Engineer: The starting design is a 73-residue minibinder against a DUF6082 family protein from Streptomyces.

Target: MSANPDLAKLWTPEDMDVEEYRQLLNANQLICTLSLRDRLGLVRDGQLPFFASVVMNSDVCRRYWARFGELRAQEAEGDERAEHFTDALNRAAHAHSHEPSDAA

Starting design: MRRKLSEEELRERIREAEVELERNRRFQRYGFAYLRRRRGRISAEEYEEVVESIRENLSKYREEYEELLRALA

Folding the sequences together gives this model.
Amino acid sequence: MSANPDLAKLWTPEDMDVEEYRQLLNANQLICTLSLRDRLGLVRDGQLPFFASVVMNSDVCRRYWARFGELRAQEAEGDERAEHFTDALNRAAHAHSHEPSDAA
Amino acid sequence: MRRKLSEEELRERIREAEVELERNRRFQRYGFAYLRRRRGRISAEEYEEVVESIRENLSKYREEYEELLRALA
Repeated sequence: MSANPDLAKLWTPEDMDVEEYRQLLNANQLICTLSLRDRLGLVRDGQLPFFASVVMNSDVCRRYWARFGELRAQEAEGDERAEHFTDALNRAAHAHSHEPSDAA
Repeated sequence: MRRKLSEEELRERIREAEVELERNRRFQRYGFAYLRRRRGRISAEEYEEVVESIRENLSKYREEYEELLRALA
């Protein structure tokens, strides 16, 4: 059996429009690419908040994070680097939800 | 910064990166499950567009991973 059928339902929203789901596939790709660079040591100290902010400038990426960010944070528990990465994305998403923060 | 990783550091980074590779593969596979459940409720063209997006994303992700590994070595 699938090891976790409740998680499968959360990752496969049946009522979501096909175009929306396609956009979320692309957002997932972008976020995974940044996470890969971070784990490979290609993101310098201090640059992760900046790149997270760039990612969260995208409305599609913010919608991805609103739907799947908690699941990614749950998967990151016990993995110090993944926890640090998801914290940076959470902070960036919060900044955009209160104001168009890149007014600077 | 780059070019200074020891072989041991590189191996450890590769193992950690495997977590992200598997996470991306899993999400893309969930896309096939989503399409399967919507079969008959979306056009064949819409179905193929999503499959092409999944295939393209996985291919580009693998290519980028391999380039990054070469740059670190």

How does it sit?

Analyst: Two binder helices lie across a mostly helical surface. On helix 1, Phe27 nestles among target Trp11, Leu25, Tyr64 and Phe68, and Glu20 pairs with target Arg39. On helix 2, Tyr61, Leu68 and Leu72 cover a hydrophobic strip running from target Cys32 to Leu42. All structures and binding changes here are computed predictions, not measurements.

Engineer: With that design as the reference, what do Y34A, E49R and K60Y do?

Analyst: The variant ranks lower. On helix 1, alanine gives up Tyr34's contact with target Pro13 and its hydrogen bond to the Met16 backbone. On helix 2, Arg49 brings positive charge near target Arg22, which may also hurt, while Tyr60 stays peripheral.

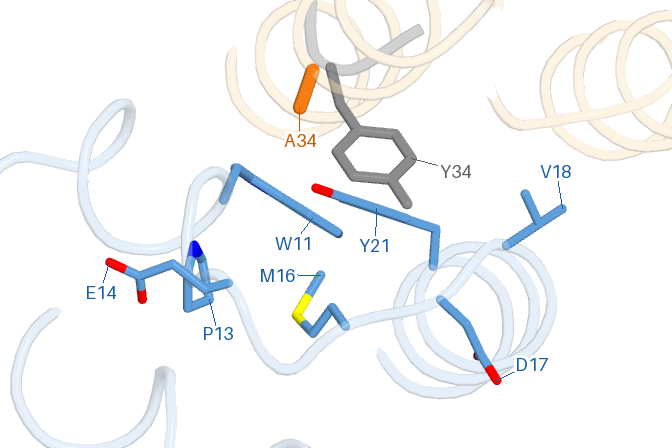
Y34A near target Pro13, Met16 and Tyr21, with the old side chain gray, the new one orange and target residues blue. Throughout, dashed lines are the polar contacts of just the one model drawn; the text follows the consensus of the predictions, so the two can differ.

Engineer: What about A17V, F27V and Y34M, all on helix 1?

Analyst: The predicted effect is strongly negative. No reliable pose emerges, so new contacts are unknown. Valine is probably too small for Phe27's aromatic pocket, but the other edits could contribute.

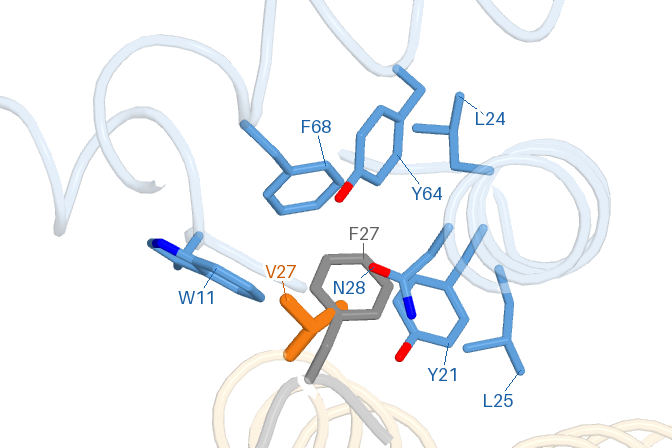
F27V among target Trp11, Leu25, Tyr64 and Phe68.

Engineer: And Q28M, R37Y and L68I?

Analyst: That combination ranks lower. Met28 gains contact with target Leu25, but Tyr37 forfeits the salt bridge to target Glu14. On helix 2, Ile68 branches closer to the backbone than leucine and no longer reaches target Leu40. Either loss could matter.

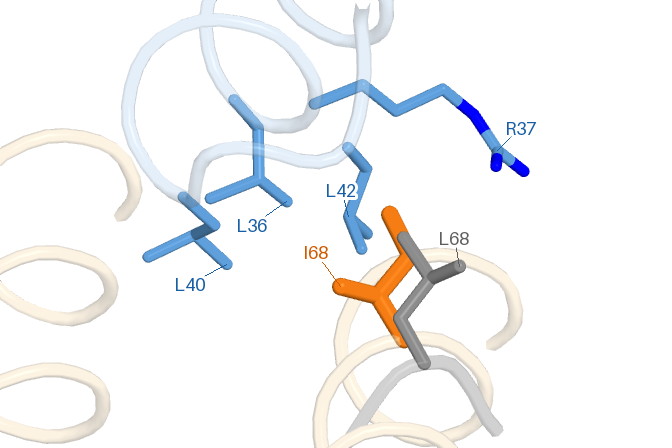
L68I beside target Leu36, Leu40 and Leu42.

Engineer: How do N24T and Q28W fare?

Analyst: Their predicted effect is negative. In helix 1, the shorter Thr24 keeps contact with target Cys32 but loses asparagine's hydrogen bonds to target Asn28 and Gln29. Trp28 only grazes target Leu25, apparently offering little in return.

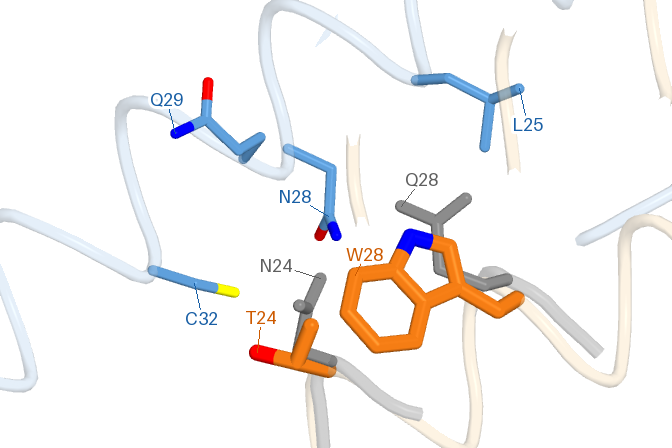
N24T and Q28W facing target Leu25, Asn28, Gln29 and Cys32.

Engineer: What happens with S53W and L68Y on helix 2?

Analyst: The design ranks far lower, without a dependable pose. Ser53 hydrogen-bonds to target Arg22 in the reference, and Leu68 sits among target leucines. A large ring may crowd either site.

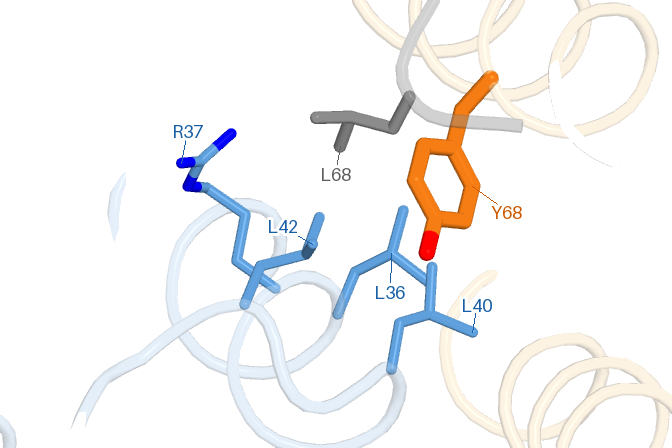
L68Y beside target Leu36, Arg37, Leu40 and Leu42.

Engineer: What about E16Q and S53Q?

Analyst: This pair ranks higher and becomes the reference. Gln53 keeps the hydrogen bond to target Arg22, adds one to Asn26 and lies against Leu25, although binder Asn57 loses its own bond to Asn26. On helix 1, Gln16 gives up the salt bridge to target Arg81. Glutamine's longer reach at 53 plausibly explains the gain, though it is not tested alone.

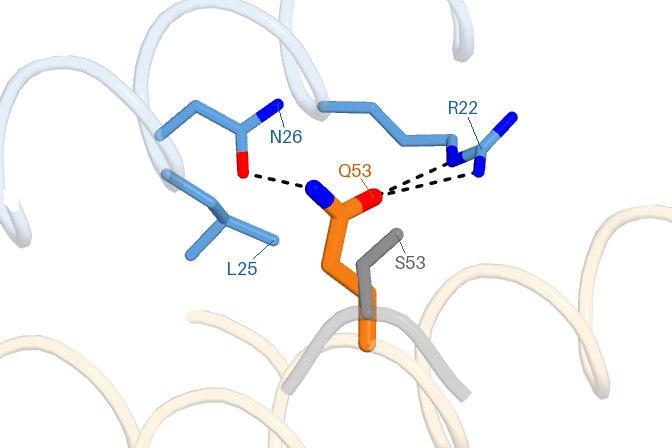
S53Q beside target Arg22, Leu25 and Asn26.

Engineer: Next, R23Q, Y30M and V50Y?

Analyst: The predicted effect is sharply negative. No pose can be trusted. The edits remove Arg23's salt bridge to target Glu75, take Tyr30's ring away from target Trp11, and add bulk where Val50 meets target Arg22. Their effects cannot be separated.

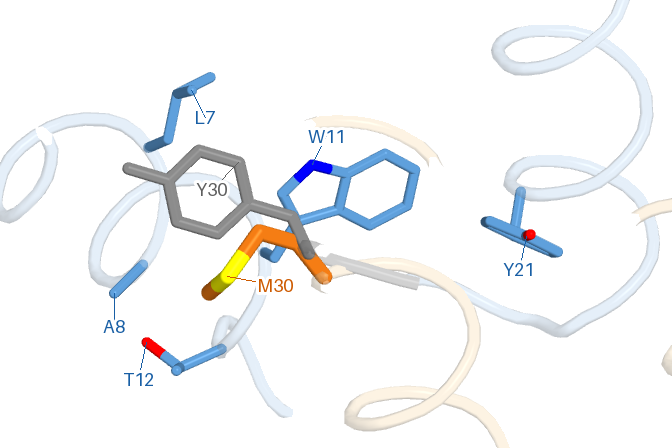
Y30M near target Ala8, Trp11 and Thr12.

Engineer: How does the round with R37Q and L68K go?

Analyst: It ranks below the reference. Neutral Gln37 loses the salt bridge to target Glu14 and the hydrogen bonds to Thr12. Lys68 still touches target Leu40 and Leu42, but its charge is probably a poor match for that oily patch and nearby target Arg37.

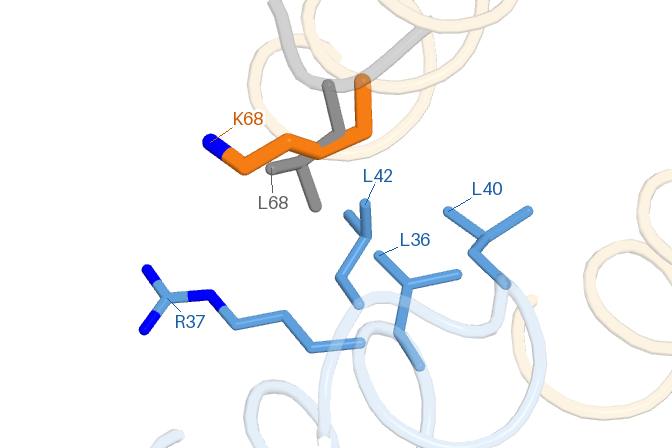
L68K near target Arg37, Leu40 and Leu42.

Engineer: And N24F, Y34K and L68M?

Analyst: The predicted effect is positive, so all three carry forward into a new reference. Phe24 trades hydrogen bonds for a ring lying against target Gln29 and Cys32. Lys34 leaves the target backbone around Met16 for Ala8 and Trp11. Flexible Met68 keeps leucine's neighbours, target Leu36, Arg37, Leu40 and Leu42. Better nonpolar fit may outweigh the lost bonds, but no single edit can take the credit.

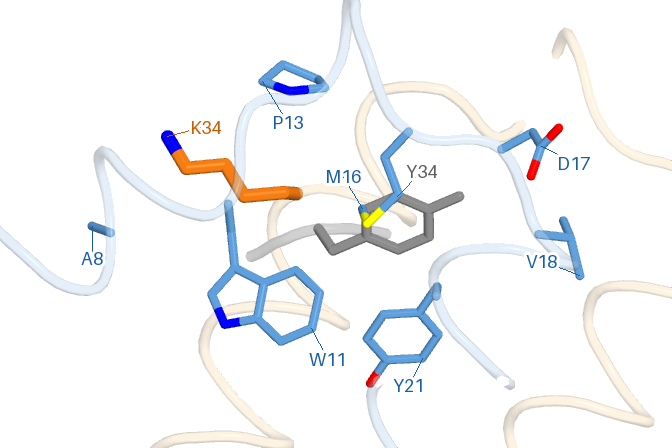
Y34K near target Ala8, Trp11, Met16 and Tyr21.

Engineer: What do K34F and N57Q do?

Analyst: Together they rank lower. Phe34 moves from target Ala8 and Trp11 to Val18 and Tyr21. On helix 2, Gln57 keeps the hydrogen bond to target Asn26 and adds one to Gln29. These contacts look reasonable and do not explain the decline.

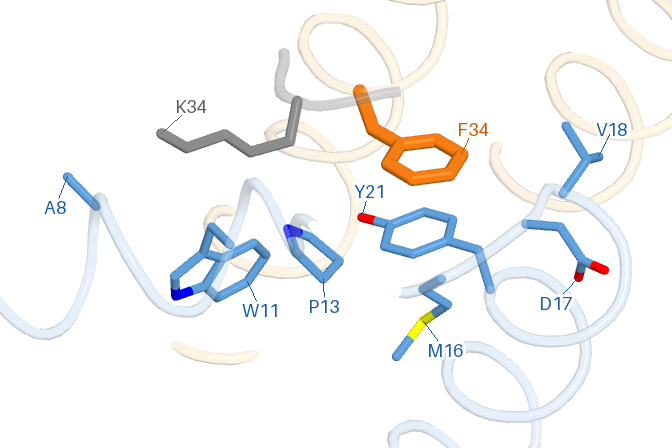
K34F near target Ala8, Trp11, Val18 and Tyr21.

Engineer: What about Y30R, Y61F and M68L?

Analyst: Here the predicted effect is negative. Arg30 exchanges contact with target Leu7 for Trp11. Phe61, lacking tyrosine's hydroxyl, keeps target Cys32 and Leu36 but loses Thr33. Leu68 touches the same residues as methionine.

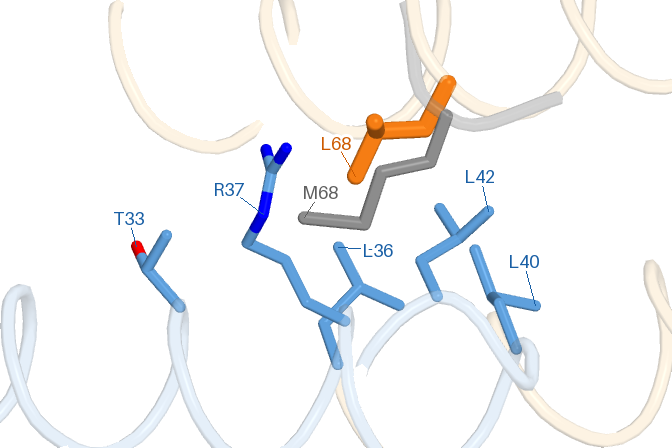
M68L near target Leu36, Arg37, Leu40 and Leu42.

Engineer: And Y61F with M68L, leaving Tyr30 in place?

Analyst: That also ranks lower, so the decline does not require Y30R. Phe61 again loses target Thr33, and Leu68 retains methionine's partners. The hydroxyl may matter, or methionine may fit more comfortably.

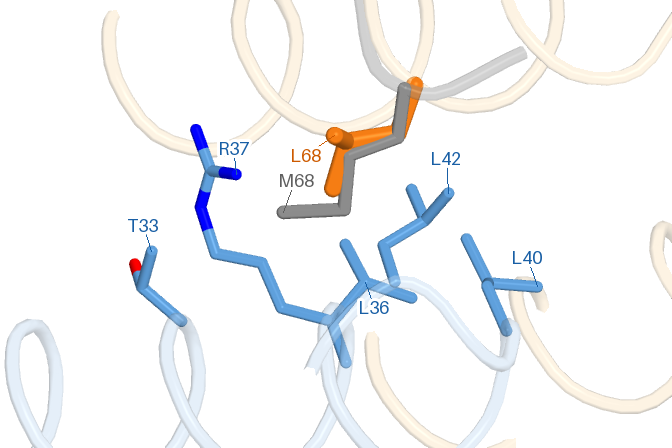
M68L with target Thr33, Leu36, Leu40 and Leu42.

Engineer: How about A17G, V19K and E64L?

Analyst: The reference ranks higher than this variant. On helix 2, Leu64 loosens Glu64's contact with target Thr33. Positions 17 and 19 have little target contact before or after, though glycine may destabilize helix 1.

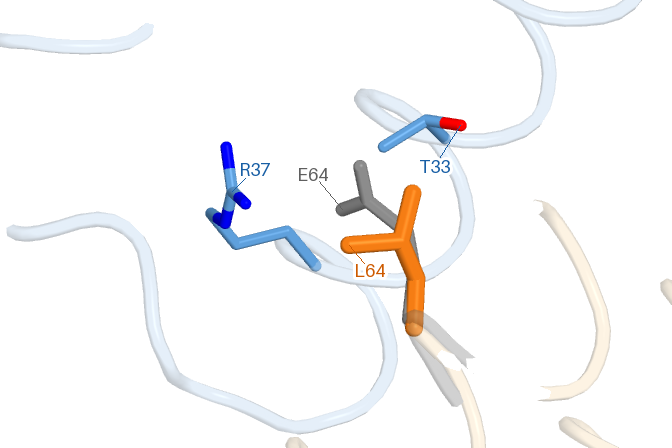
E64L near target Thr33 and Arg37.

Engineer: What follows from E9D, R38E and L72Y?

Analyst: A large negative effect is predicted. Late in helix 1, Glu38 touches target Val18 but loses arginine's contact with Pro13 and hydrogen bond to the Met16 backbone, which a carboxylate is ill suited to replace. Tyr72 hydrogen-bonds to the target Leu40 backbone but leaves Leu42. Position 9 stays off the interface.

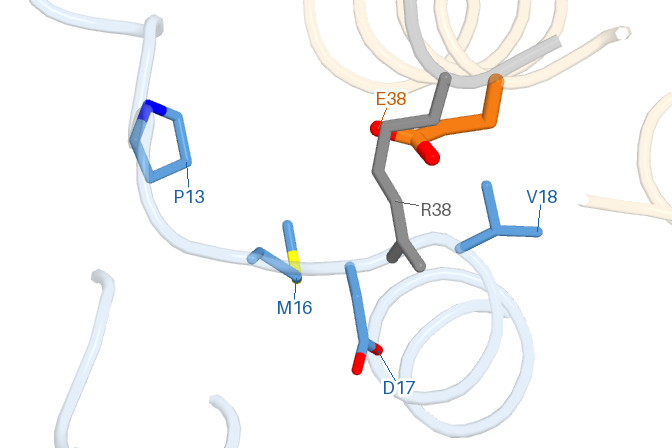
R38E near target Pro13, Met16 and Val18.

Engineer: And F24R, F27V and M68A?

Analyst: They rank far lower. Val27 keeps target Leu7 and Trp11 but loses Leu25, Asn28, Tyr64 and Phe68, and Ala68 reaches only target Leu40. Arg24 forms a salt bridge with target Glu75, yet sits near the like-charged Arg72. Underfilling both hydrophobic sites probably outweighs that new pairing.

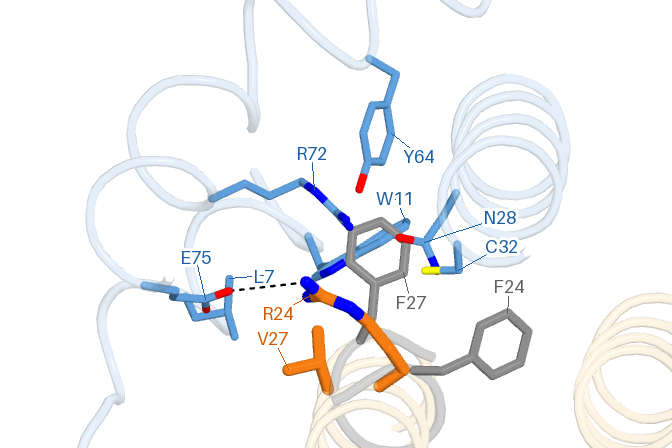
F27V and F24R near target Trp11, Cys32, Tyr64 and Glu75.

Engineer: What about Q28M, R38V and L72V?

Analyst: The predicted effect is heavily negative. Met28 stays against target Leu25 but loses the backbone-mediated hydrogen bond with Tyr21. Val38 cannot reach target Pro13 or Met16, and Val72, near the end of helix 2, keeps target Leu42 but loses Leu40. Shortening these side chains likely loosens both ends of the interface.

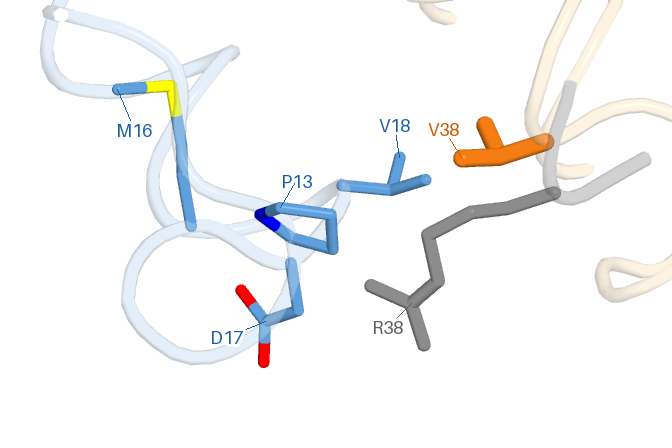
R38V near target Pro13, Met16 and Val18.

Engineer: How do Y30R and E49K fare?

Analyst: This round ranks lower. Arg30 loses tyrosine's contact with target Leu7 and finds no lasting partner. Lys49 reverses the charge that paired Glu49 with target Arg22, removing that salt bridge.

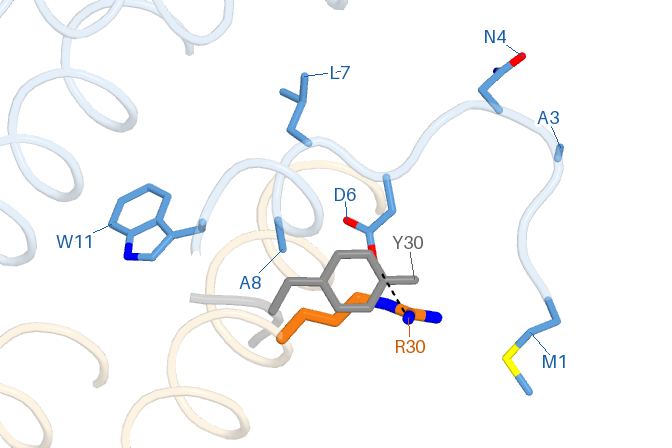
Y30R near target Leu7, Ala8 and Trp11.

Engineer: Which design comes out best overall?

Analyst: The one carrying E16Q, N24F, Y34K, S53Q and L68M. It ranks far higher than the start, with a confidently predicted interface.

Final design: MRRKLSEEELRERIRQAEVELERFRRFQRYGFAKLRRRRGRISAEEYEEVVEQIRENLSKYREEYEEMLRALA

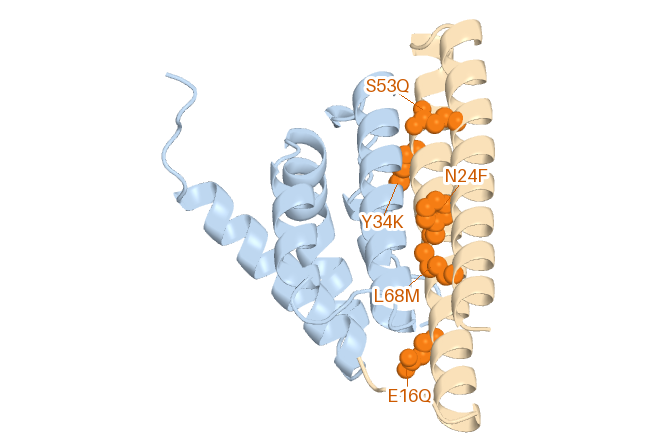
The final complex, with the target pale blue, the binder pale orange and side chains that differ from the start as orange spheres.

Engineer: So what does this target want from a binder?

Analyst: The edits come in groups, so individual preferences are inferences. The predictions favor filling two hydrophobic regions. Binder Phe27 occupies the pocket around target Trp11, Tyr64 and Phe68, with Tyr30 alongside. Binder Phe24, Tyr61, Met68 and Leu72 cover the strip from target Cys32 to Leu42, where position 68 seems to suit a long, flexible, uncharged side chain.

Around these, the favored design has complementary polar groups: Glu20 for target Arg39, Arg23 for target Glu75, Glu49 and Gln53 for target Arg22, and Arg38 for the target Met16 backbone, with Lys34 lying along target Trp11. The predictions argue against shrinking positions 27, 38, 68 or 72, putting tyrosine at 68 or 72, and placing positive charge at 49 or 68, opposite the target's arginines.